# Reshaping a nanobody against a BlaI family repressor

The starting design is a 116-residue nanobody (VHH) modelled against a penicillinase repressor from Desulfitobacterium, a transcriptional regulator of the BlaI family. All structures and changes in binding described here are predictions, not measurements.

Target sequence: MANKKVGLSDSEWKILKVLWEHYPLSCRQIENQLKEDTGWTRHDIFSFLKRMEVKGAVHRKEASPHHLYYPILDYQEAVADETRSFLKKLWDGNLGLMVSSMVREEKLGEKEIDELMKSLQEAKKGLGGELK

Starting nanobody: QVQLQESGGGLVQAGGSLRLSCVASGRISDDDLHVWFRQAPGKERKFVAAIYRGDPSYAESVKGRFTISRDNAKNTVHLQMNSLKPEDTAVYYCHSRFRRSFPGYWGKGTQVTVSS

Folding the sequences together gives this model.
């Protein structure tokens, strides 16, 4: 099995979310999309993009007047990898333990537990969590 | 839900050419991002080429040798591979990403083997 991808940083997640919605974008266009939320400079964005390119998360197309960036990492793969990494890191891959702990620690009410049970029943029917 | 199927792989001598096709079960549009990846034995999957609104882009290792194109009438994306080298040996995967669509779609892959 190929080594699973190293997790994305919070910064890289924000940039990928912008790219998944608005590809392709230049570095300046990414900065403009994130200015209100982050205050990051163009230099910050450029640094993040370089690391993401090395990781294979984005592709930089050389273009004039500005290079353009495409999201290469698939959204569902990124979500699945992040979820799996979290589960492995904190729960040693034991989903049942994680859910049990959350029910107990978060003091979920009966309504919330019923909703969770319903979701699990639908997932069981649908295999892999796809619902219609 | 869109299904993708690659074809056109095979065995070819170095210097030869192959044309890969990726047929989509649903209609594709100019606003979709179509990507070819490849995975050599024991290696990570790597970007090869992408096309968006008729604008192609390529990994440096294939520039000038490979051409990506799209035929909307046939719901097909092509990868023309010329001047093939043994290093191009890999399983080639078609991937289509629809804006804000979840999930993106992958084909099952087609083997390309380049002998010296």
């Amino acid at each position: 099995m190929a080594n699973k991808k190293v997790g994305l940083s919070d910064s890289e997640w924000k940039i990928l979310k912008v790219l998944w919605e608005h590809y392709p974008l230049s570095c300046r266009q990414i900065e403009n999309q994130l200015k209100e939320d982050t205050g990051w400079t163009r230099h910050d964005i450029f640094s993040f993009l370089k690391r993401m390119e090395v990781k294979g998360a984005v592709h930089r197309k050389e273009a004039s007047p500005h290079h353009l960036y495409y999201p290469i990492l698939d959204y569902q793969e990124a979500v699945a990898d992040e979820t799996r990494s979290f589960l492995k890191k904190l729960w040693d891959g034991n989903l049942g333990l994680m859910v049990s702990s959350m029910v107990r620690e978060e003091k979920l009410g009966e309504k919330e537990i019923d909703e969770l049970m319903k979701s699990l029943q639908e997932a069981k029917k649908g295999l892999g969590g796809e619902l219609k | 839900q869109v299904q993708l199927q690659e074809s056109g792989g095979g065995l070819v001598q170095a210097g030869g050419s192959l044309r890969l096709s990726c047929v989509a079960s649903g209609r594709i549009s100019d606003d979709d991002l179509h990507v070819w990846f490849r995975q050599a034995p024991g290696k990570e999957r790597k970007f090869v080429a992408a096309i968006y609104r008729g604008d192609p882009s390529y990994a440096e290792s294939v520039k000038g040798r490979f051409t990506i194109s799209r035929d909307n009438a046939k719901n097909t994306v092509h990868l023309q591979m010329n001047s093939l080298k043994p290093e191009d040996t890999a399983v080639y995967y078609c991937h289509s990403r629809f804006r804000r669509s979840f999930p993106g779609y992958w084909g099952k892959g087609t083997q390309v083997t380049v002998s010296s």

Residues are numbered sequentially along each chain, not by an antibody scheme. Target residues are always marked as such, and all others belong to the nanobody.

The nanobody sits on the target with all three binding loops (CDRs) and part of its framework. L33 in CDR1 and Y52 in CDR2 lie against target Y23, in a loop, and target Y70, in a strand. D55, P56 and S57 gather around target K61, while framework F37 and F47 cover target I72. CDR3 runs along the target's W20 to Y23 segment, using R97, R99 and R100, and continues across target D74, Y75 and Q76. This design is the first lead, and each variant is built on the current lead and compared with it.

Variant 1. The swaps are Y52->H + F102->G. Y52 touches target Y23, P24 and Y70, and F102 in CDR3 rests against target Y75. The variant ranks higher and becomes the current lead. H52 keeps the same neighbours, whereas G102 makes no lasting contact. Elsewhere, E44 reaches target K4 and R100 reaches target Y23, while some hydrogen bonds to target E21 and Y23 disappear. A smaller ring seems sufficient at 52, and glycine may let CDR3 settle differently, but neither swap can be credited alone.

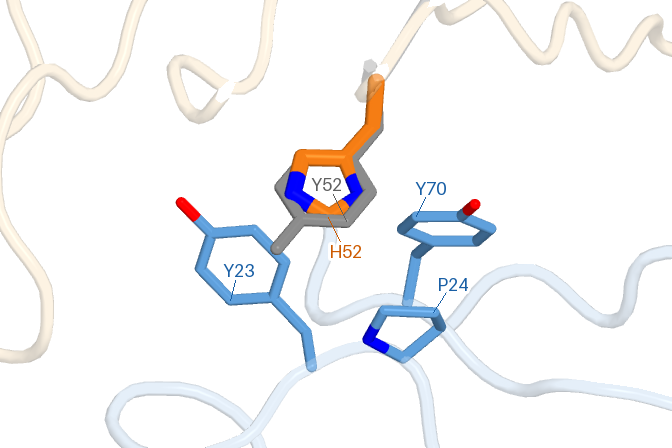
Y52->H beside target Y23, P24 and Y70, with the old side chain in gray, the new one in orange and target residues in blue. Throughout, dashed lines are the polar contacts of just the one model drawn; the description keeps to bonds found in a majority of the models.

Variant 2. P103->L replaces a CDR3 proline that lies against target Q76. The result is a predicted gain, and the swap is carried forward. Leucine keeps that contact, and D31 and R99 gain hydrogen bonds in the target's E21 to Y23 stretch as R100 withdraws from it. Leucine may fit the helix surface better, or removing the proline ring may relax the loop.

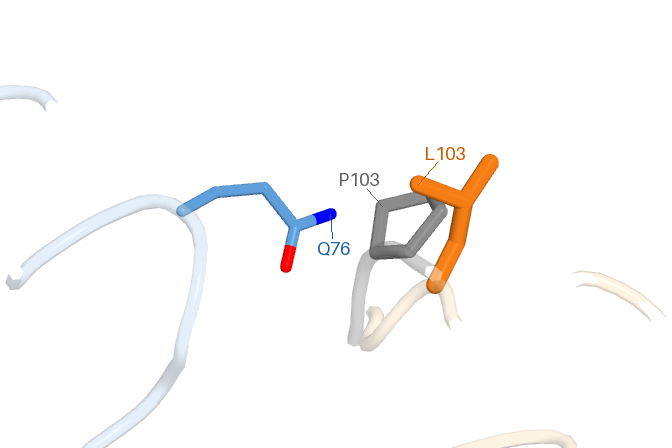
P103->L next to target Q76.

Variant 3. Next comes L33->F + R99->Y + G104->L. In the current lead, L33 touches target Y23, Y70 and P71, R99 hydrogen-bonds to the backbone of target E21 and Y23, and the G104 backbone bonds to target Q76. The combination ranks far lower. The nanobody can no longer be placed reliably, so there are no new contacts to read. Crowding by larger side chains and loss of the arginine's hydrogen bonds are both plausible causes.

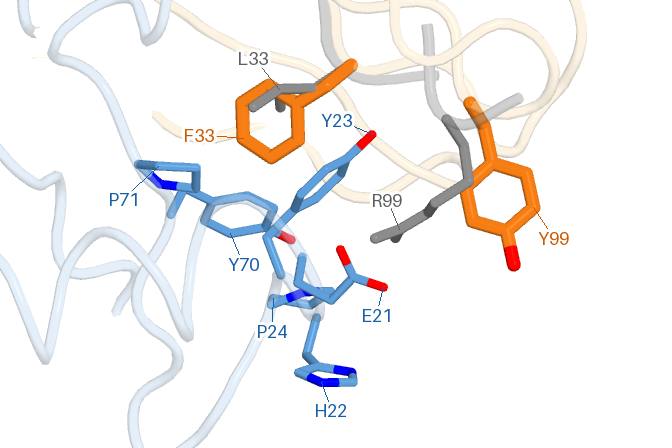
L33->F + R99->Y, laid onto the earlier design's pose, near target E21, Y23, Y70 and P71.

Variant 4. S57->Q + R99->Y pairs the same arginine swap with one in CDR2, where S57 hydrogen-bonds to target H59 and touches target K61. A large loss of binding is predicted, again without a trustworthy pose. Suspicion falls on the shared R99->Y, since tyrosine cannot reproduce arginine's array of donors for backbone carbonyls, but that swap is not tested alone.

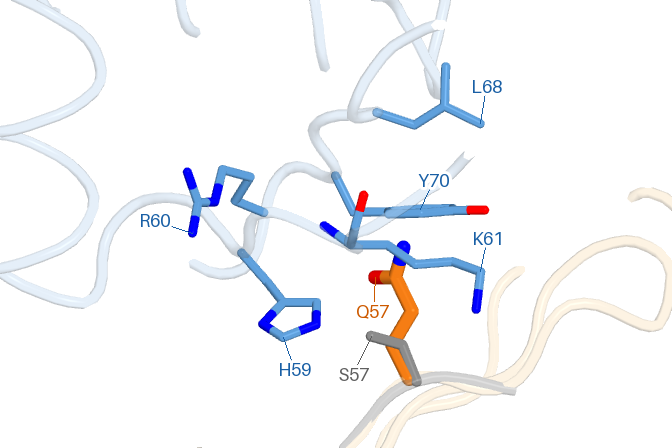
S57->Q, superimposed on the earlier design's pose, with target H59, K61 and Y70.

Variant 5. S57->L + F98->E + S101->T changes the serine beside target H59 and K61, along with two CDR3 residues that have no regular partner. Predicted binding is about the same, and the current lead stays. L57 gives up the hydrogen bond but extends to target Y70, while L33 slips away from target Y70 and P71. E98 and T101 remain unengaged. Gains and losses may roughly cancel.

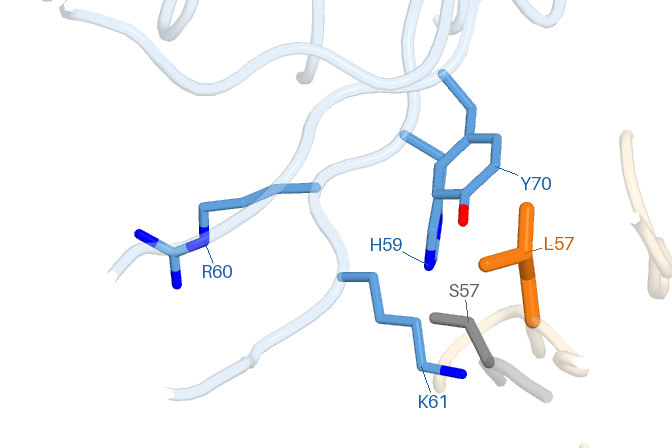
S57->L among target H59, R60, K61 and Y70.

Variant 6. S57->L now appears alone, removing the hydroxyl that bonds to target H59. It is predicted to be harmless but no real improvement, and is not kept. Leucine touches target H59, K61 and Y70, while D55 loses its salt bridge to target K61. The added nonpolar contact appears to offset the lost polar ones.

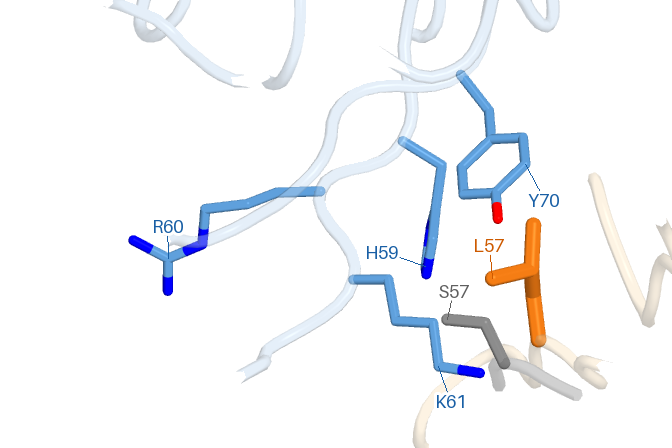
The single swap S57->L, with target H59, K61 and Y70.

Variant 7. In P56->T + R97->N, the proline's backbone bonds to target K61, and the arginine lies against target W20 and bonds to its backbone. The pair is expected to hurt binding. T56 preserves the backbone bond, but N97 leaves target W20 and only grazes target Y23. Asparagine is probably too short to stand in for arginine, though the threonine may share the blame.

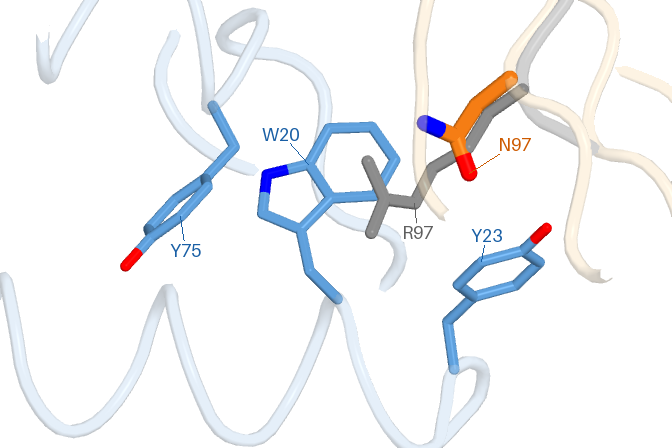
R97->N near target W20, Y23 and Y75.

Variant 8. L33->F + G104->R alters the leucine facing target Y23, Y70 and P71 and the glycine bonded to target Q76. This variant ranks far below the current lead, and its placement on the target is uncertain. Like variant 3, it adds bulk at both 33 and 104, which suggests that room is limited at one or both.

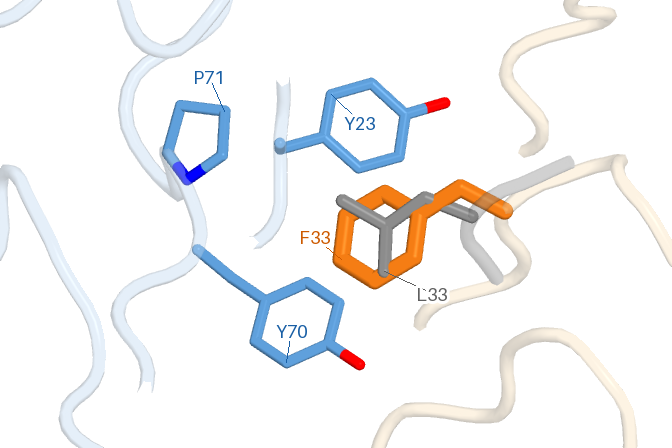
L33->F beside target Y23, Y70 and P71.

Variant 9. D31->A + L33->F changes that leucine again, together with a CDR1 aspartate whose backbone bonds to target Y23. The swaps are predicted to impair binding. A31 disengages, F33 touches both target tyrosines but not target P71, and R97 loses its hold on target W20. A rigid ring may displace the neighbouring loop. The loss is smaller than in variants 3 and 8, hinting that their other swaps added to the damage.

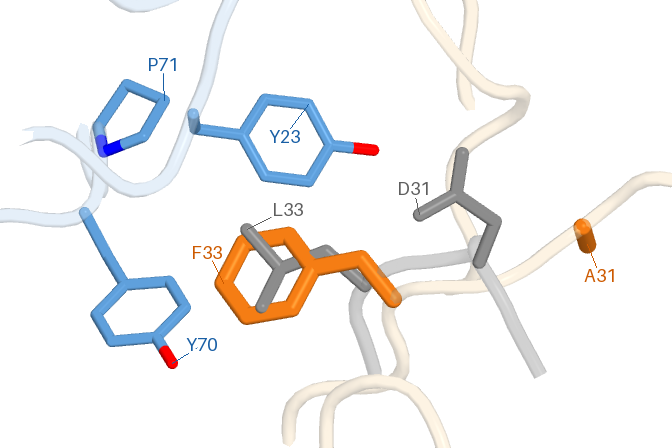
D31->A + L33->F with target Y23, Y70 and P71.

Variant 10. R53->G + R97->L replaces a CDR2 arginine with no stable contact and the CDR3 arginine that holds target W20. The outcome is a predicted loss. L97 settles against target Y23 instead, and the bond from G104 to target Q76 goes. Losing target W20 is a likely cost, although glycine at 53 could also loosen CDR2.

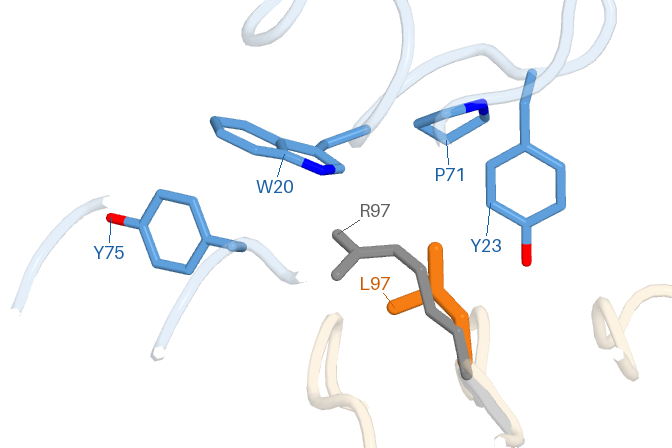
R97->L among target W20, Y23, P71 and Y75.

Variant 11. P56->T is tried alone, at the proline whose backbone bonds to target K61. It ranks lower. Threonine makes only glancing contact with that lysine. Proline restricts backbone rotation, so in this lead it may hold CDR2 in a shape suited to the hydrogen bond.

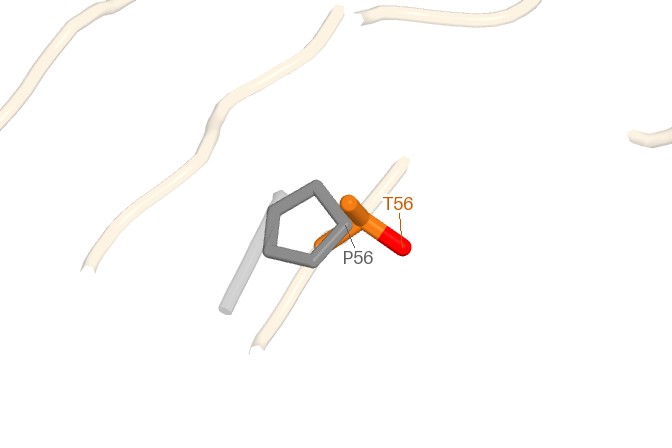
P56->T, with no target residue near enough to be drawn.

Variant 12. S101->T adds a methyl group to a CDR3 residue that has no consistent contact with the target. The ranking is essentially unchanged, and the current lead stands. Threonine finds no partner either, which probably explains why the swap matters so little.

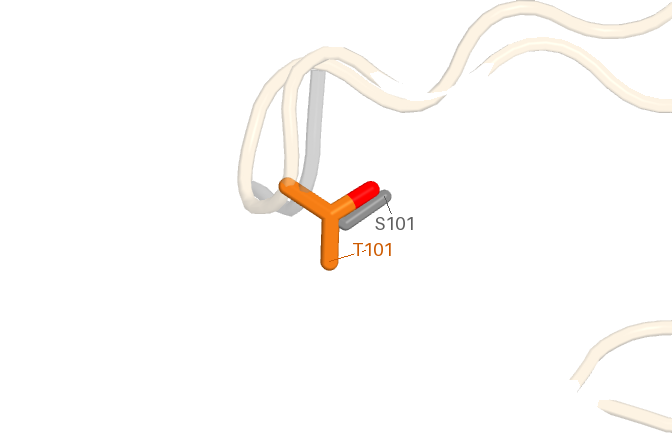
S101->T, with no target residue within drawing distance.

Variant 13. Of the residues changed in G54->S + R97->L + S101->T, only R97 steadily engages the target, at its W20. Together the swaps are predicted to be harmful. L97 again rests against target Y23, S54 and T101 stay clear of the interface, and R45 loses its salt bridge to target E77. As in variants 7 and 10, a lower rank accompanies the departure of residue 97 from target W20, suggesting that this contact matters.

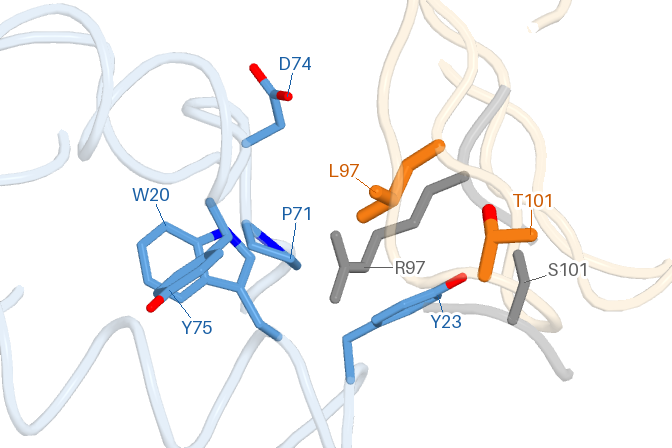
R97->L + S101->T with target W20, Y23, P71, D74 and Y75.

Variant 14. L33->Y + H52->V + G104->S changes both residues that sit against target Y23 and Y70, plus the glycine bonded to target Q76. The predicted loss is large. Y33 adds a hydrogen bond to the backbone of target P71, and S104 bonds to target D74 and Q76, but V52 scarcely reaches the histidine's former partners. Valine may leave the target tyrosines poorly covered, and new hydrogen bonds need not repay the cost of stripping water from polar groups. The three effects cannot be separated.

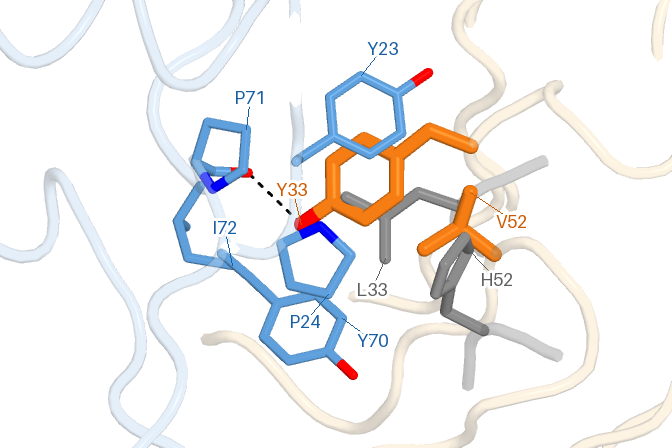
L33->Y + H52->V near target Y23, P24, Y70 and P71.

Variant 15. S57->T + F98->E revisits the serine at target H59 and K61 and the unengaged phenylalanine in CDR3. The variant ranks about level with the current lead and is not adopted. T57 retains the hydrogen bond and reaches target Y70, while E98 just brushes target Y23. H52 meanwhile loses target P24 and Y70, so contacts seem to be redistributed with little net benefit.

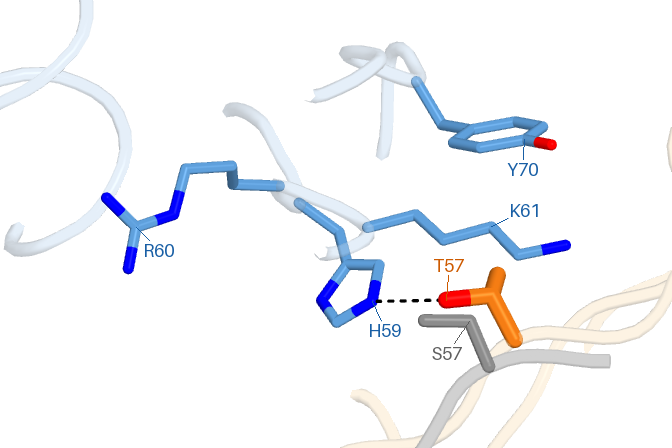
S57->T beside target H59, K61 and Y70.

Variant 16. In S57->L + R97->L + R100->G, the serine contacts target H59 and K61, R97 holds target W20, and R100 has no lasting partner. The combination is predicted to improve binding and becomes the current lead. L57 reaches target Y70 as before, but L97 now nestles against target W20, P71 and D74. G100 and G102 form backbone-to-backbone hydrogen bonds with target W20 and Y75, respectively, and L103 also meets target Y75. Since S57->L was neutral alone and R97->L appeared in two lower-ranked variants, a reasonable inference is that glycine at 100 lets CDR3 lie closer and seats L97 differently. No variant isolates R100->G, however, so the gain belongs to the combination.

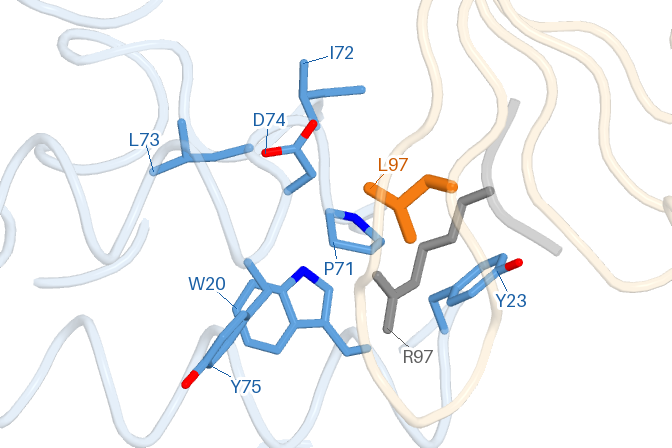
R97->L among target W20, Y23, P71, D74 and Y75.

Variant 17. P56->T + F98->E changes the proline bonded to target K61 and a phenylalanine that still lacks a regular contact. Predicted binding hardly moves, and neither swap is kept. T56 maintains the backbone bond, and E98 finds no partner. The contacts do not explain why P56->T is tolerated here after ranking lower alone; either the new background or E98 could be responsible.

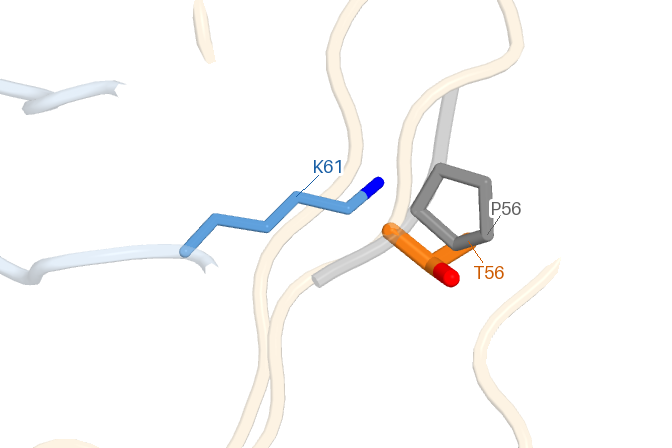
P56->T next to target K61.

The best design is variant 16, which carries Y52->H + S57->L + R97->L + R100->G + F102->G + P103->L. It ranks far higher than the start, and its interface is predicted with confidence.

Final nanobody: QVQLQESGGGLVQAGGSLRLSCVASGRISDDDLHVWFRQAPGKERKFVAAIHRGDPLYAESVKGRFTISRDNAKNTVHLQMNSLKPEDTAVYYCHSLFRGSGLGYWGKGTQVTVSS

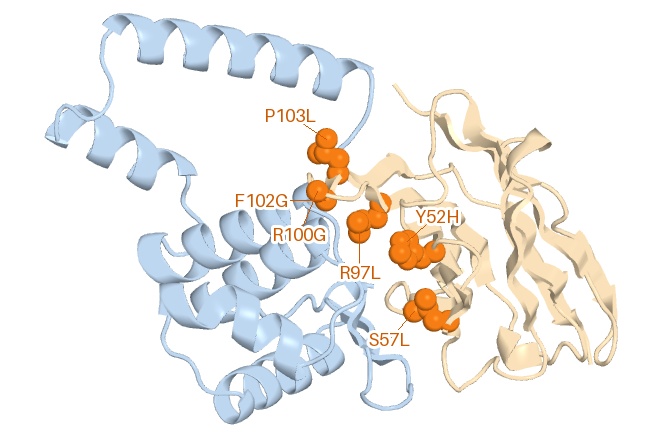
The whole final complex, with the target in pale blue, the nanobody in pale orange and the side chains that differ from the start as orange spheres.

Against this target, the predictions favor covering the target's Y23 and Y70 with moderately sized side chains: leucine at 33 and a ring such as histidine at 52. Framework F37 and F47 supply a nonpolar surface for target I72. Beside target H59 and K61, position 57 accepts serine, threonine or leucine, and proline is the safer choice at 56.

In CDR3, they favor a residue at 97 that stays against target W20, which leucine does in the variant with glycine at 100. Arginine at 99 bonds to the backbone of target E21 and Y23, and H95 and framework W106 bond to target D74. Glycines at 100, 102 and 104 offer their backbones to target W20, Y75 and Q76, with leucine at 103 lying alongside. The swaps tried at 98 and 101 appear to matter little. The predictions disfavor variants with aromatic rings at 33 or 99, valine at 52, asparagine at 97 or a side chain at 104, although each of these warnings rests on swaps made in combination.